# A nanobody against ribosomal protein L29

The target is 50S ribosomal protein L29 from Planctomycetota, and the binder is a 124-residue nanobody (VHH), numbered sequentially rather than by an antibody scheme.

Target sequence: MLKDRSRIERQLTFSQQQLSVIEAKLETDGVTGKARTKNPVWRKLSAEHRQLRRRLYAVAALEKREADAAQRKADKANGVAAPVEA

Starting design: QVQLQESGGGLVQAGGSLRLSCAASGRTSSLSIVGWFRQAPGKEREFVATVLLQYNITVYADFVKGRFTLSRDNAKNMVYLQMNSLKPEDTAVYYCGAIDPEYGYPTEEGYDYWGQGTQVTVSS

Modelled complex:
Amino acid sequence: MLKDRSRIERQLTFSQQQLSVIEAKLETDGVTGKARTKNPVWRKLSAEHRQLRRRLYAVAALEKREADAAQRKADKANGVAAPVEA
Amino acid sequence: QVQLQESGGGLVQAGGSLRLSCAASGRTSSLSIVGWFRQAPGKEREFVATVLLQYNITVYADFVKGRFTLSRDNAKNMVYLQMNSLKPEDTAVYYCGAIDPEYGYPTEEGYDYWGQGTQVTVSS
Repeated sequence: MLKDRSRIERQLTFSQQQLSVIEAKLETDGVTGKARTKNPVWRKLSAEHRQLRRRLYAVAALEKREADAAQRKADKANGVAAPVEA
Repeated sequence: QVQLQESGGGLVQAGGSLRLSCAASGRTSSLSIVGWFRQAPGKEREFVATVLLQYNITVYADFVKGRFTLSRDNAKNMVYLQMNSLKPEDTAVYYCGAIDPEYGYPTEEGYDYWGQGTQVTVSS
């Protein structure tokens, strides 16, 4: 099932905002850089952010493959040579 | 959908205190972040304080740390901003905003919902 790119992008924006809040809190407490990896909230939000980035890449790649295939089908139906770039 | 309503603004002397309230109504169970922002005339809207609701983690802008305290009452869907030791430069319209990761539509500052604002005026 095709995932909605816009929904994933909204979730990624929210994930970035959550991550920014915890990072600002940790900075206030004097915890920056690698030391942040010891905080369980930071670890959870960082992992969720990475997973959303992976999902976005996967959806974008799928959409491109589907668009390229649809373009080739349309070109064949109209007797047009396949485009060099999809 | 979520509606936010600020209250508690007003006129106060320098050094005084005010408590702002942000009442949330509607479908509030999926809200993840609630924040306070302010905007003085001719200036950009600026961050004041925010809370990650799930983790009860609060962060403040550097300029308000120590003077303002964000708190909340989950049963009433209320978020408060207690402002102490107010200064004339704190004069602004204060807004509360919220983020709904499930159904939100980002607008200003990446927040999905905004209240109408409440005026805070600090006289010297």

The starting design sits against a helical surface of the target. In CDR2, T50 and L52 meet target V21, with L52 also reaching Q18. Binder Y55 lies against target V41, K44 and L45, I57 against I22, K25 and V41, and V59 against A24. In CDR1, I33 touches target Q17. In CDR3, I99 and P101 rest on target F14, P106 meets R10, and G110 makes a backbone hydrogen bond to Q17.

Every structure and binding effect described here is computed, not measured. Each variant is made from, and compared with, the best design so far, called the working design.

## I33M+I99V

I33M+I99V presumably makes a weaker binder than the starting design, by prediction. The original isoleucines touch target Q17 and F14, and the variant cannot be placed reliably. Methionine is more flexible and valine shorter, but their effects cannot be separated here.

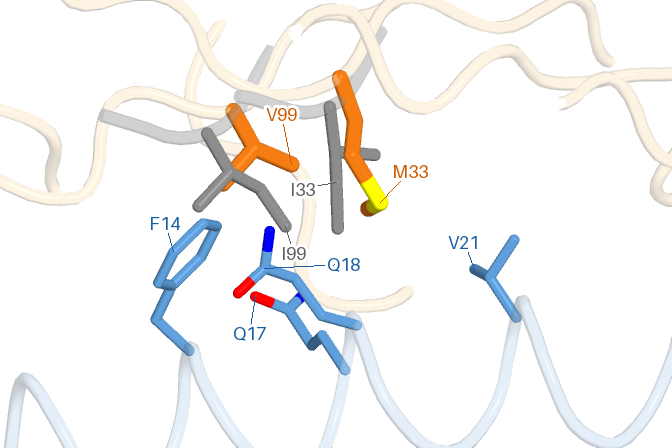
I33M+I99V beside target F14, Q17, Q18 and V21, with old side chains gray, new ones orange and target residues blue. These views use one predicted model apiece and draw its polar contacts as dashes; the text counts only contacts that most of the models share.

## P101L+P106E

The P101L+P106E variant is predicted to lose much of its affinity. The prolines rest on target F14 and R10, and without them no dependable pose emerges. Glutamate might seem a good partner for arginine, but removing both rings may loosen CDR3.

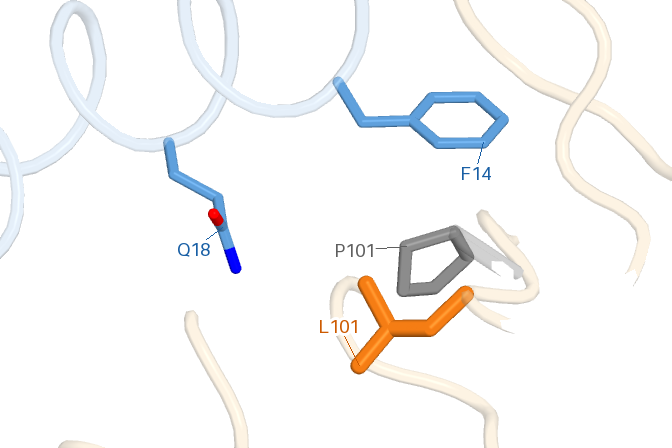
P101L with target F14 and Q18.

## G104E+Y105K

For G104E+Y105K, predicted affinity rises, and the variant becomes the working design. Binder position 104 only grazes target R10 before and after, and position 105 makes no lasting contact. An acid may suit this arginine-rich stretch of the target, but the contacts do not explain the gain.

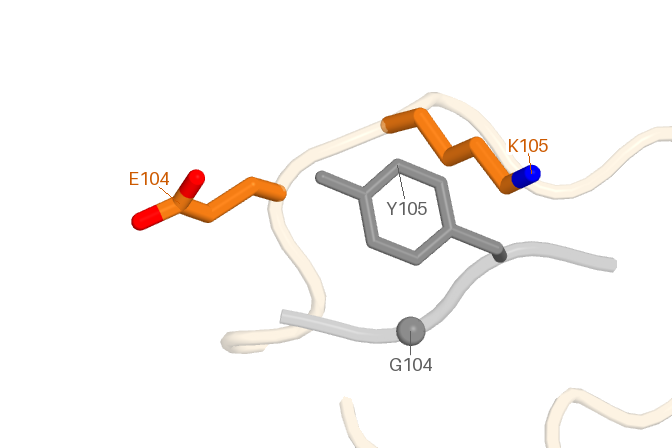
G104E+Y105K, with no target residue near enough to draw.

## I57W

Carrying I57W, the binder is predicted to fall far behind the working design. Isoleucine fits among target I22, V41 and K25, whereas tryptophan leaves the pose uncertain. The indole is probably too large for this niche, although it too is hydrophobic.

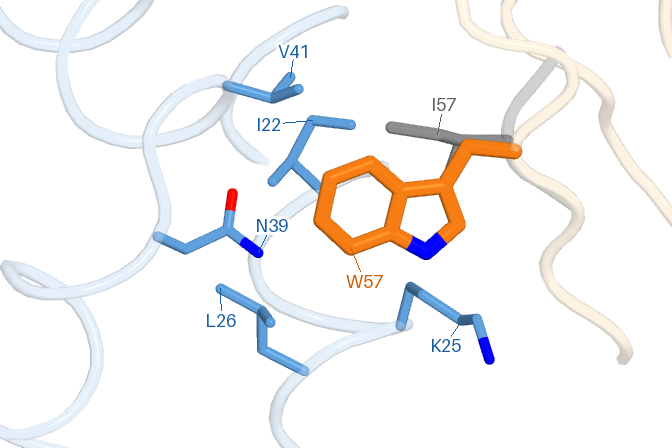
I57W among target I22, K25, L26, N39 and V41.

## I33W+G110N

I33W+G110N is expected to make the binder far inferior, and the variant has no reliable pose. In the working design, I33 lies against target F14, Q17 and Q18, while the G110 backbone bonds to Q17. Both mutations add bulk around the same glutamine, so either could crowd it.

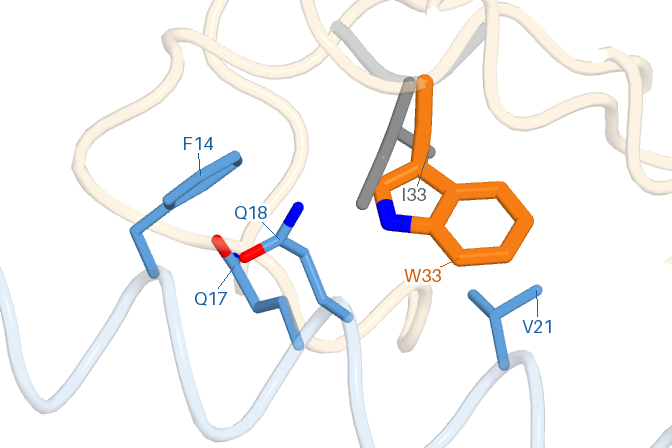
I33W with target F14, Q17, Q18 and V21.

## S32K

The S32K variant gains predicted affinity and becomes the working design. Serine and lysine at this CDR1 position both touch target F14. Lysine offers a longer hydrocarbon stem to the ring, but its partner is unchanged and the reason for the gain is unclear.

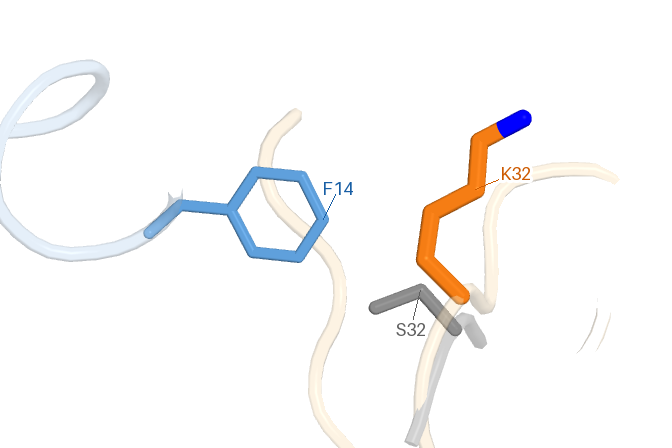
S32K beside target F14.

## I33F+L52I

For I33F+L52I, computed affinity falls steeply. Binder I33 touches target F14 and Q17, and L52 covers Q18 and V21, but the variant finds no settled position. Both replacements are nonpolar, which suggests a problem of shape: a bulky ring, a branch moved toward the backbone, or both.

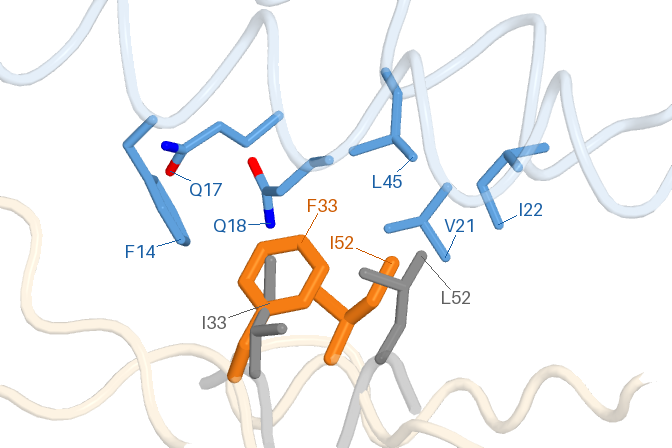
I33F+L52I with target F14, Q17, Q18, V21, I22 and L45.

## K32L+Y55E

With K32L+Y55E, the binder is modelled to underperform the working design by a wide margin, and its pose is unresolved. K32 touches target F14, while Y55 spreads over V41, K44 and L45 and hydrogen-bonds to K44. Glutamate could pair with that lysine but cannot supply the ring's broad surface, a plausible cost that this pair does not isolate.

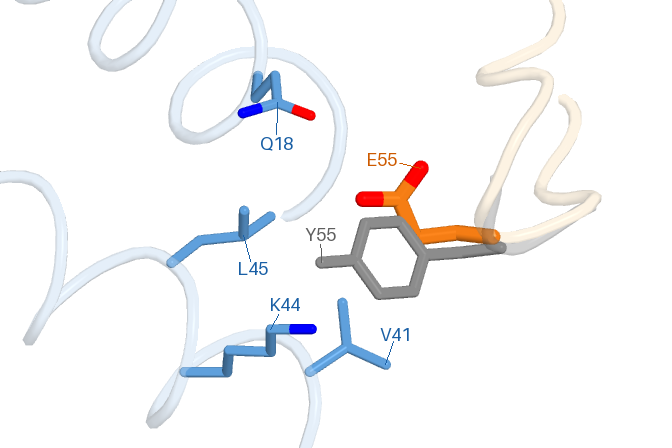
Y55E with target Q18, V41, K44 and L45.

## I33V+G110S

In predicted binding, I33V+G110S is far inferior to the working design. V33 keeps target F14 but loses Q17, and S110 merely brushes Q17 where glycine made a backbone hydrogen bond. Binder I99 also loses Q17, and Y55 its bond to K44. A new contact between V59 and target V21 evidently does not compensate for the looser hold around Q17.

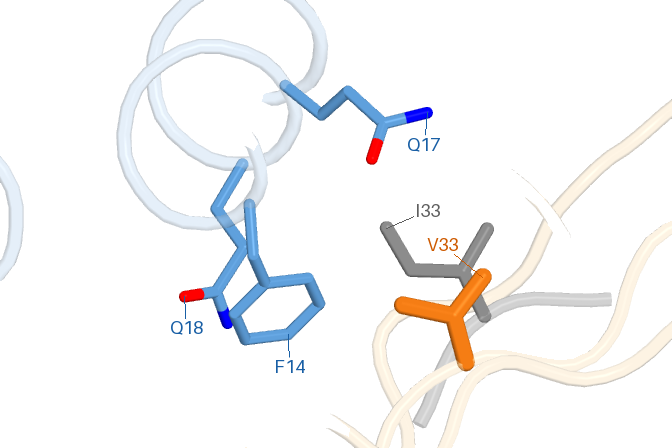
I33V with target F14, Q17 and Q18.

## P106V

The P106V variant roughly keeps its predicted affinity and is not carried forward. P106 has no persistent target contact in the working design, while valine reaches target R10. Touching a flexible arginine at this spot seems to add little.

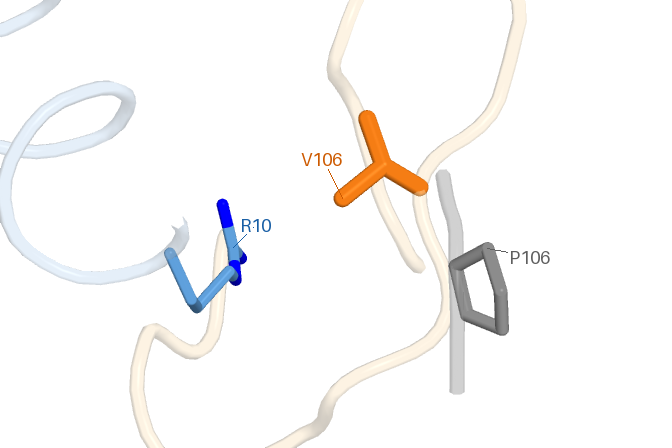
P106V beside target R10.

## K32A+E104Q

For K32A+E104Q, predicted affinity stays about level, and the working design is retained. Alanine still touches target F14, and binder I33 gains Q18. E104, which in the working design now forms a salt bridge with target R7, gives way to a glutamine with no stable contact. Unless the effects cancel, neither the long lysine nor the bridge is essential.

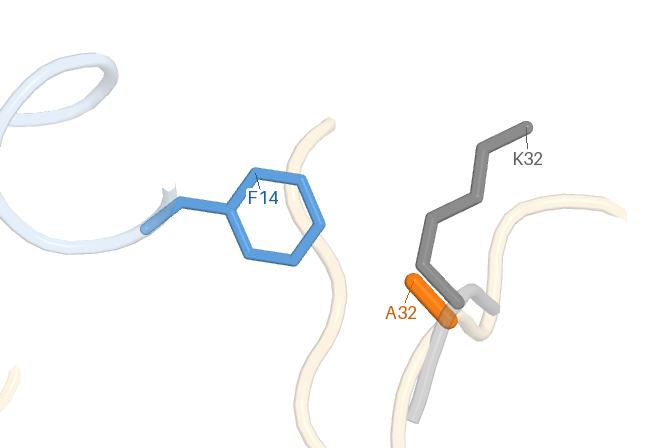
K32A beside target F14.

## T107R

Carrying T107R, the binder is predicted to roughly match the working design, which stays in place. Threonine skims target R10, whereas arginine lies against E9. The charges are complementary, but no salt bridge appears, and this position seems peripheral.

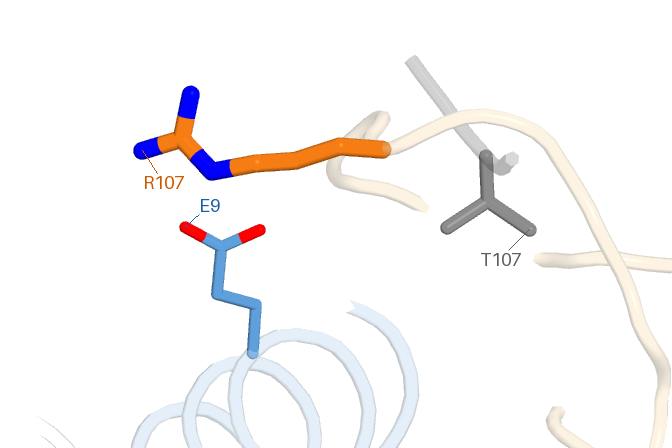
T107R beside target E9.

## Y55K+V59T

Y55K+V59T is predicted to make a much poorer binder, with no trustworthy pose. Lysine replaces the ring that covers target V41, K44 and L45, bringing like charge toward K44. Threonine puts a hydroxyl where valine meets target A24. Either could spoil the largely nonpolar CDR2 contact.

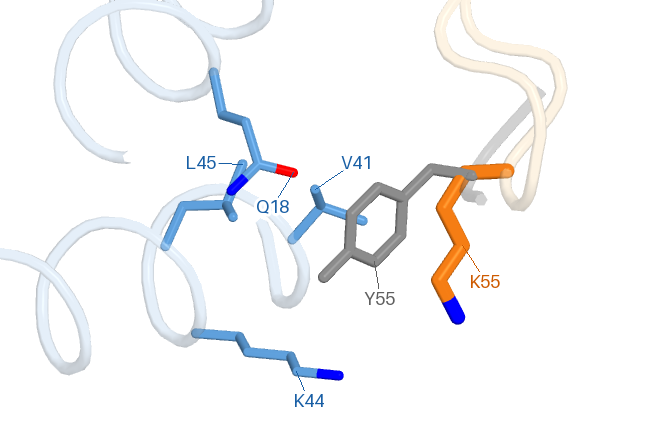
Y55K with target Q18, V41, K44 and L45.

## L52Q+P101L

The L52Q+P101L variant suffers a large predicted loss of affinity and cannot be positioned with confidence. A polar amide replaces the leucine over target Q18 and V21, and the proline on F14 is removed. Both variants containing P101L fare badly, though each has another mutation that could be responsible.

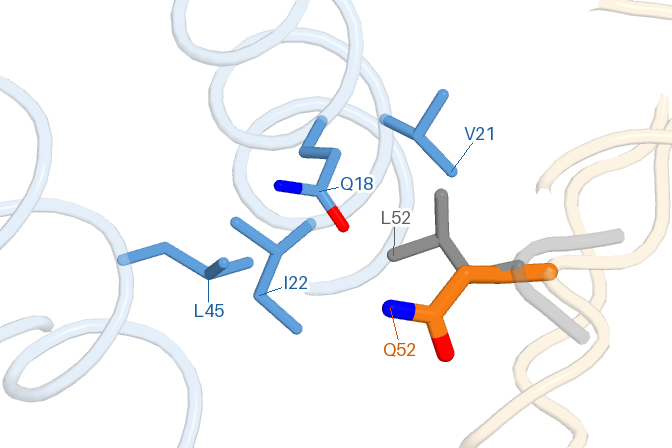
L52Q with target Q18, V21, I22 and L45.

## K32V+T50F

For K32V+T50F, computed affinity drops sharply. The binder adopts a different pose: position 32 moves from target F14 to V41, and position 50 from V21 to F14 and Q18. Phenylalanine may not fit where the small threonine sits, so the new contacts probably reflect displacement.

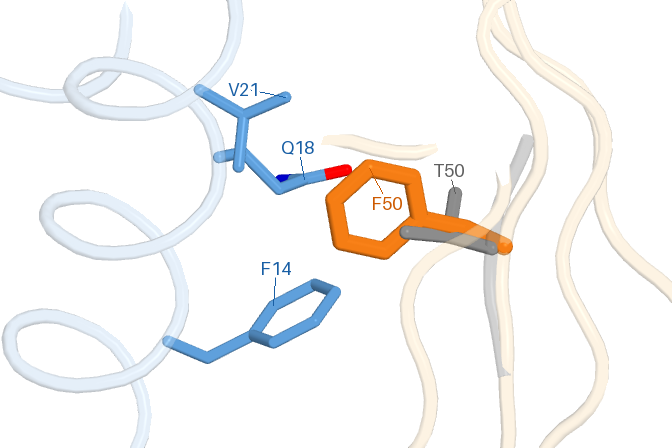
T50F with target F14, Q18 and V21.

## I99V+Y103L

With I99V+Y103L, the binder is predicted to outperform the working design and replaces it. V99 keeps target F14 but releases Q17, L103 retains tyrosine's backbone hydrogen bond to R10, and P101 gains a backbone bond to Q11. Smaller side chains may let CDR3 settle more closely, though neither mutation can take the credit alone. I99V also appears in the weaker I33M+I99V variant, so its companion or the background matters.

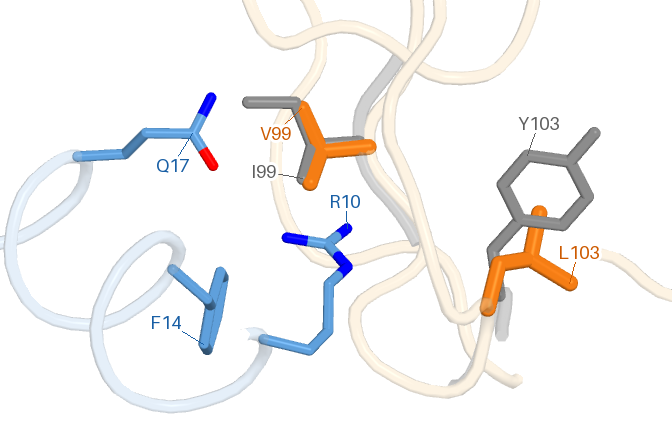
I99V+Y103L with target R10, F14 and Q17.

## L52A

L52A is expected to make the binder inferior to the working design. Leucine covers target Q18 and V21, while alanine only just reaches V21. The loss most likely comes from removing nonpolar surface in the middle of the interface.

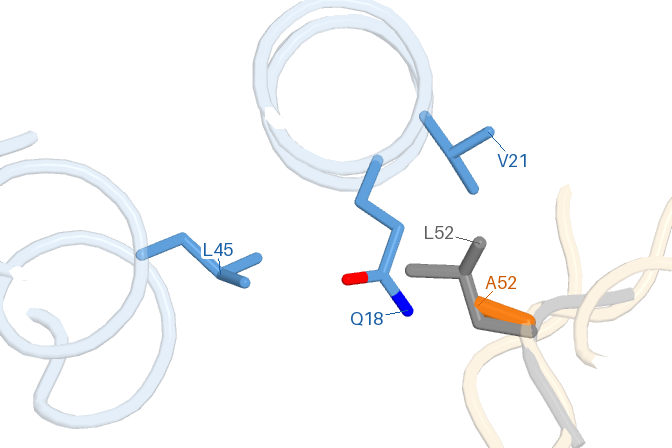
L52A with target Q18, V21 and L45.

## What the target asks of a binder

The best design overall carries S32K+I99V+Y103L+G104E+Y105K. It is predicted to bind far better than the start, with a confidently modelled interface.

Final design: QVQLQESGGGLVQAGGSLRLSCAASGRTSSLKIVGWFRQAPGKEREFVATVLLQYNITVYADFVKGRFTLSRDNAKNMVYLQMNSLKPEDTAVYYCGAVDPELEKPTEEGYDYWGQGTQVTVSS

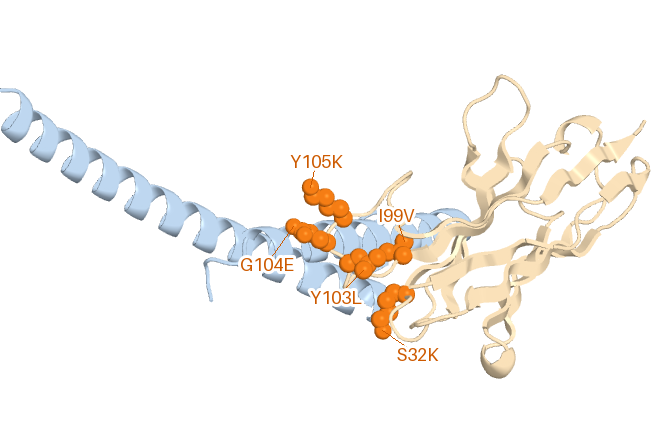
The final complex, with the target pale blue, the binder pale orange and side chains that differ from the start as orange spheres.

The predictions favor keeping CDR2 as it began: small T50 and aliphatic L52 on target V21, V59 on V21 and A24, I57 among I22, K25 and V41, and aromatic Y55 across V41, K44 and L45. Single mutations give the firmest evidence, arguing against shrinking L52 to alanine or enlarging I57 to tryptophan. Paired mutations also caution against a charge at binder position 55 or a ring at 50.

Target F14 is covered by binder K32, I33, V99 and P101, and Q17 is held by I33 and the G110 backbone. Here the models favor medium-sized nonpolar side chains, with isoleucine at 33, proline at 101 and glycine at 110. Every variant altering these three fares worse, though none changes one alone.

Polar anchoring in the final model comes largely from CDR3: the backbones of D100 and L103 bond to target R10, that of P101 bonds to Q11, and D112 forms a salt bridge with R10. Binder positions 32, 104, 106 and 107 tolerate some variation, and an extra contact at 106 or 107 brings no clear benefit. The predictions favor refining CDR3 and the rim of the interface while avoiding extra bulk or polarity in its core.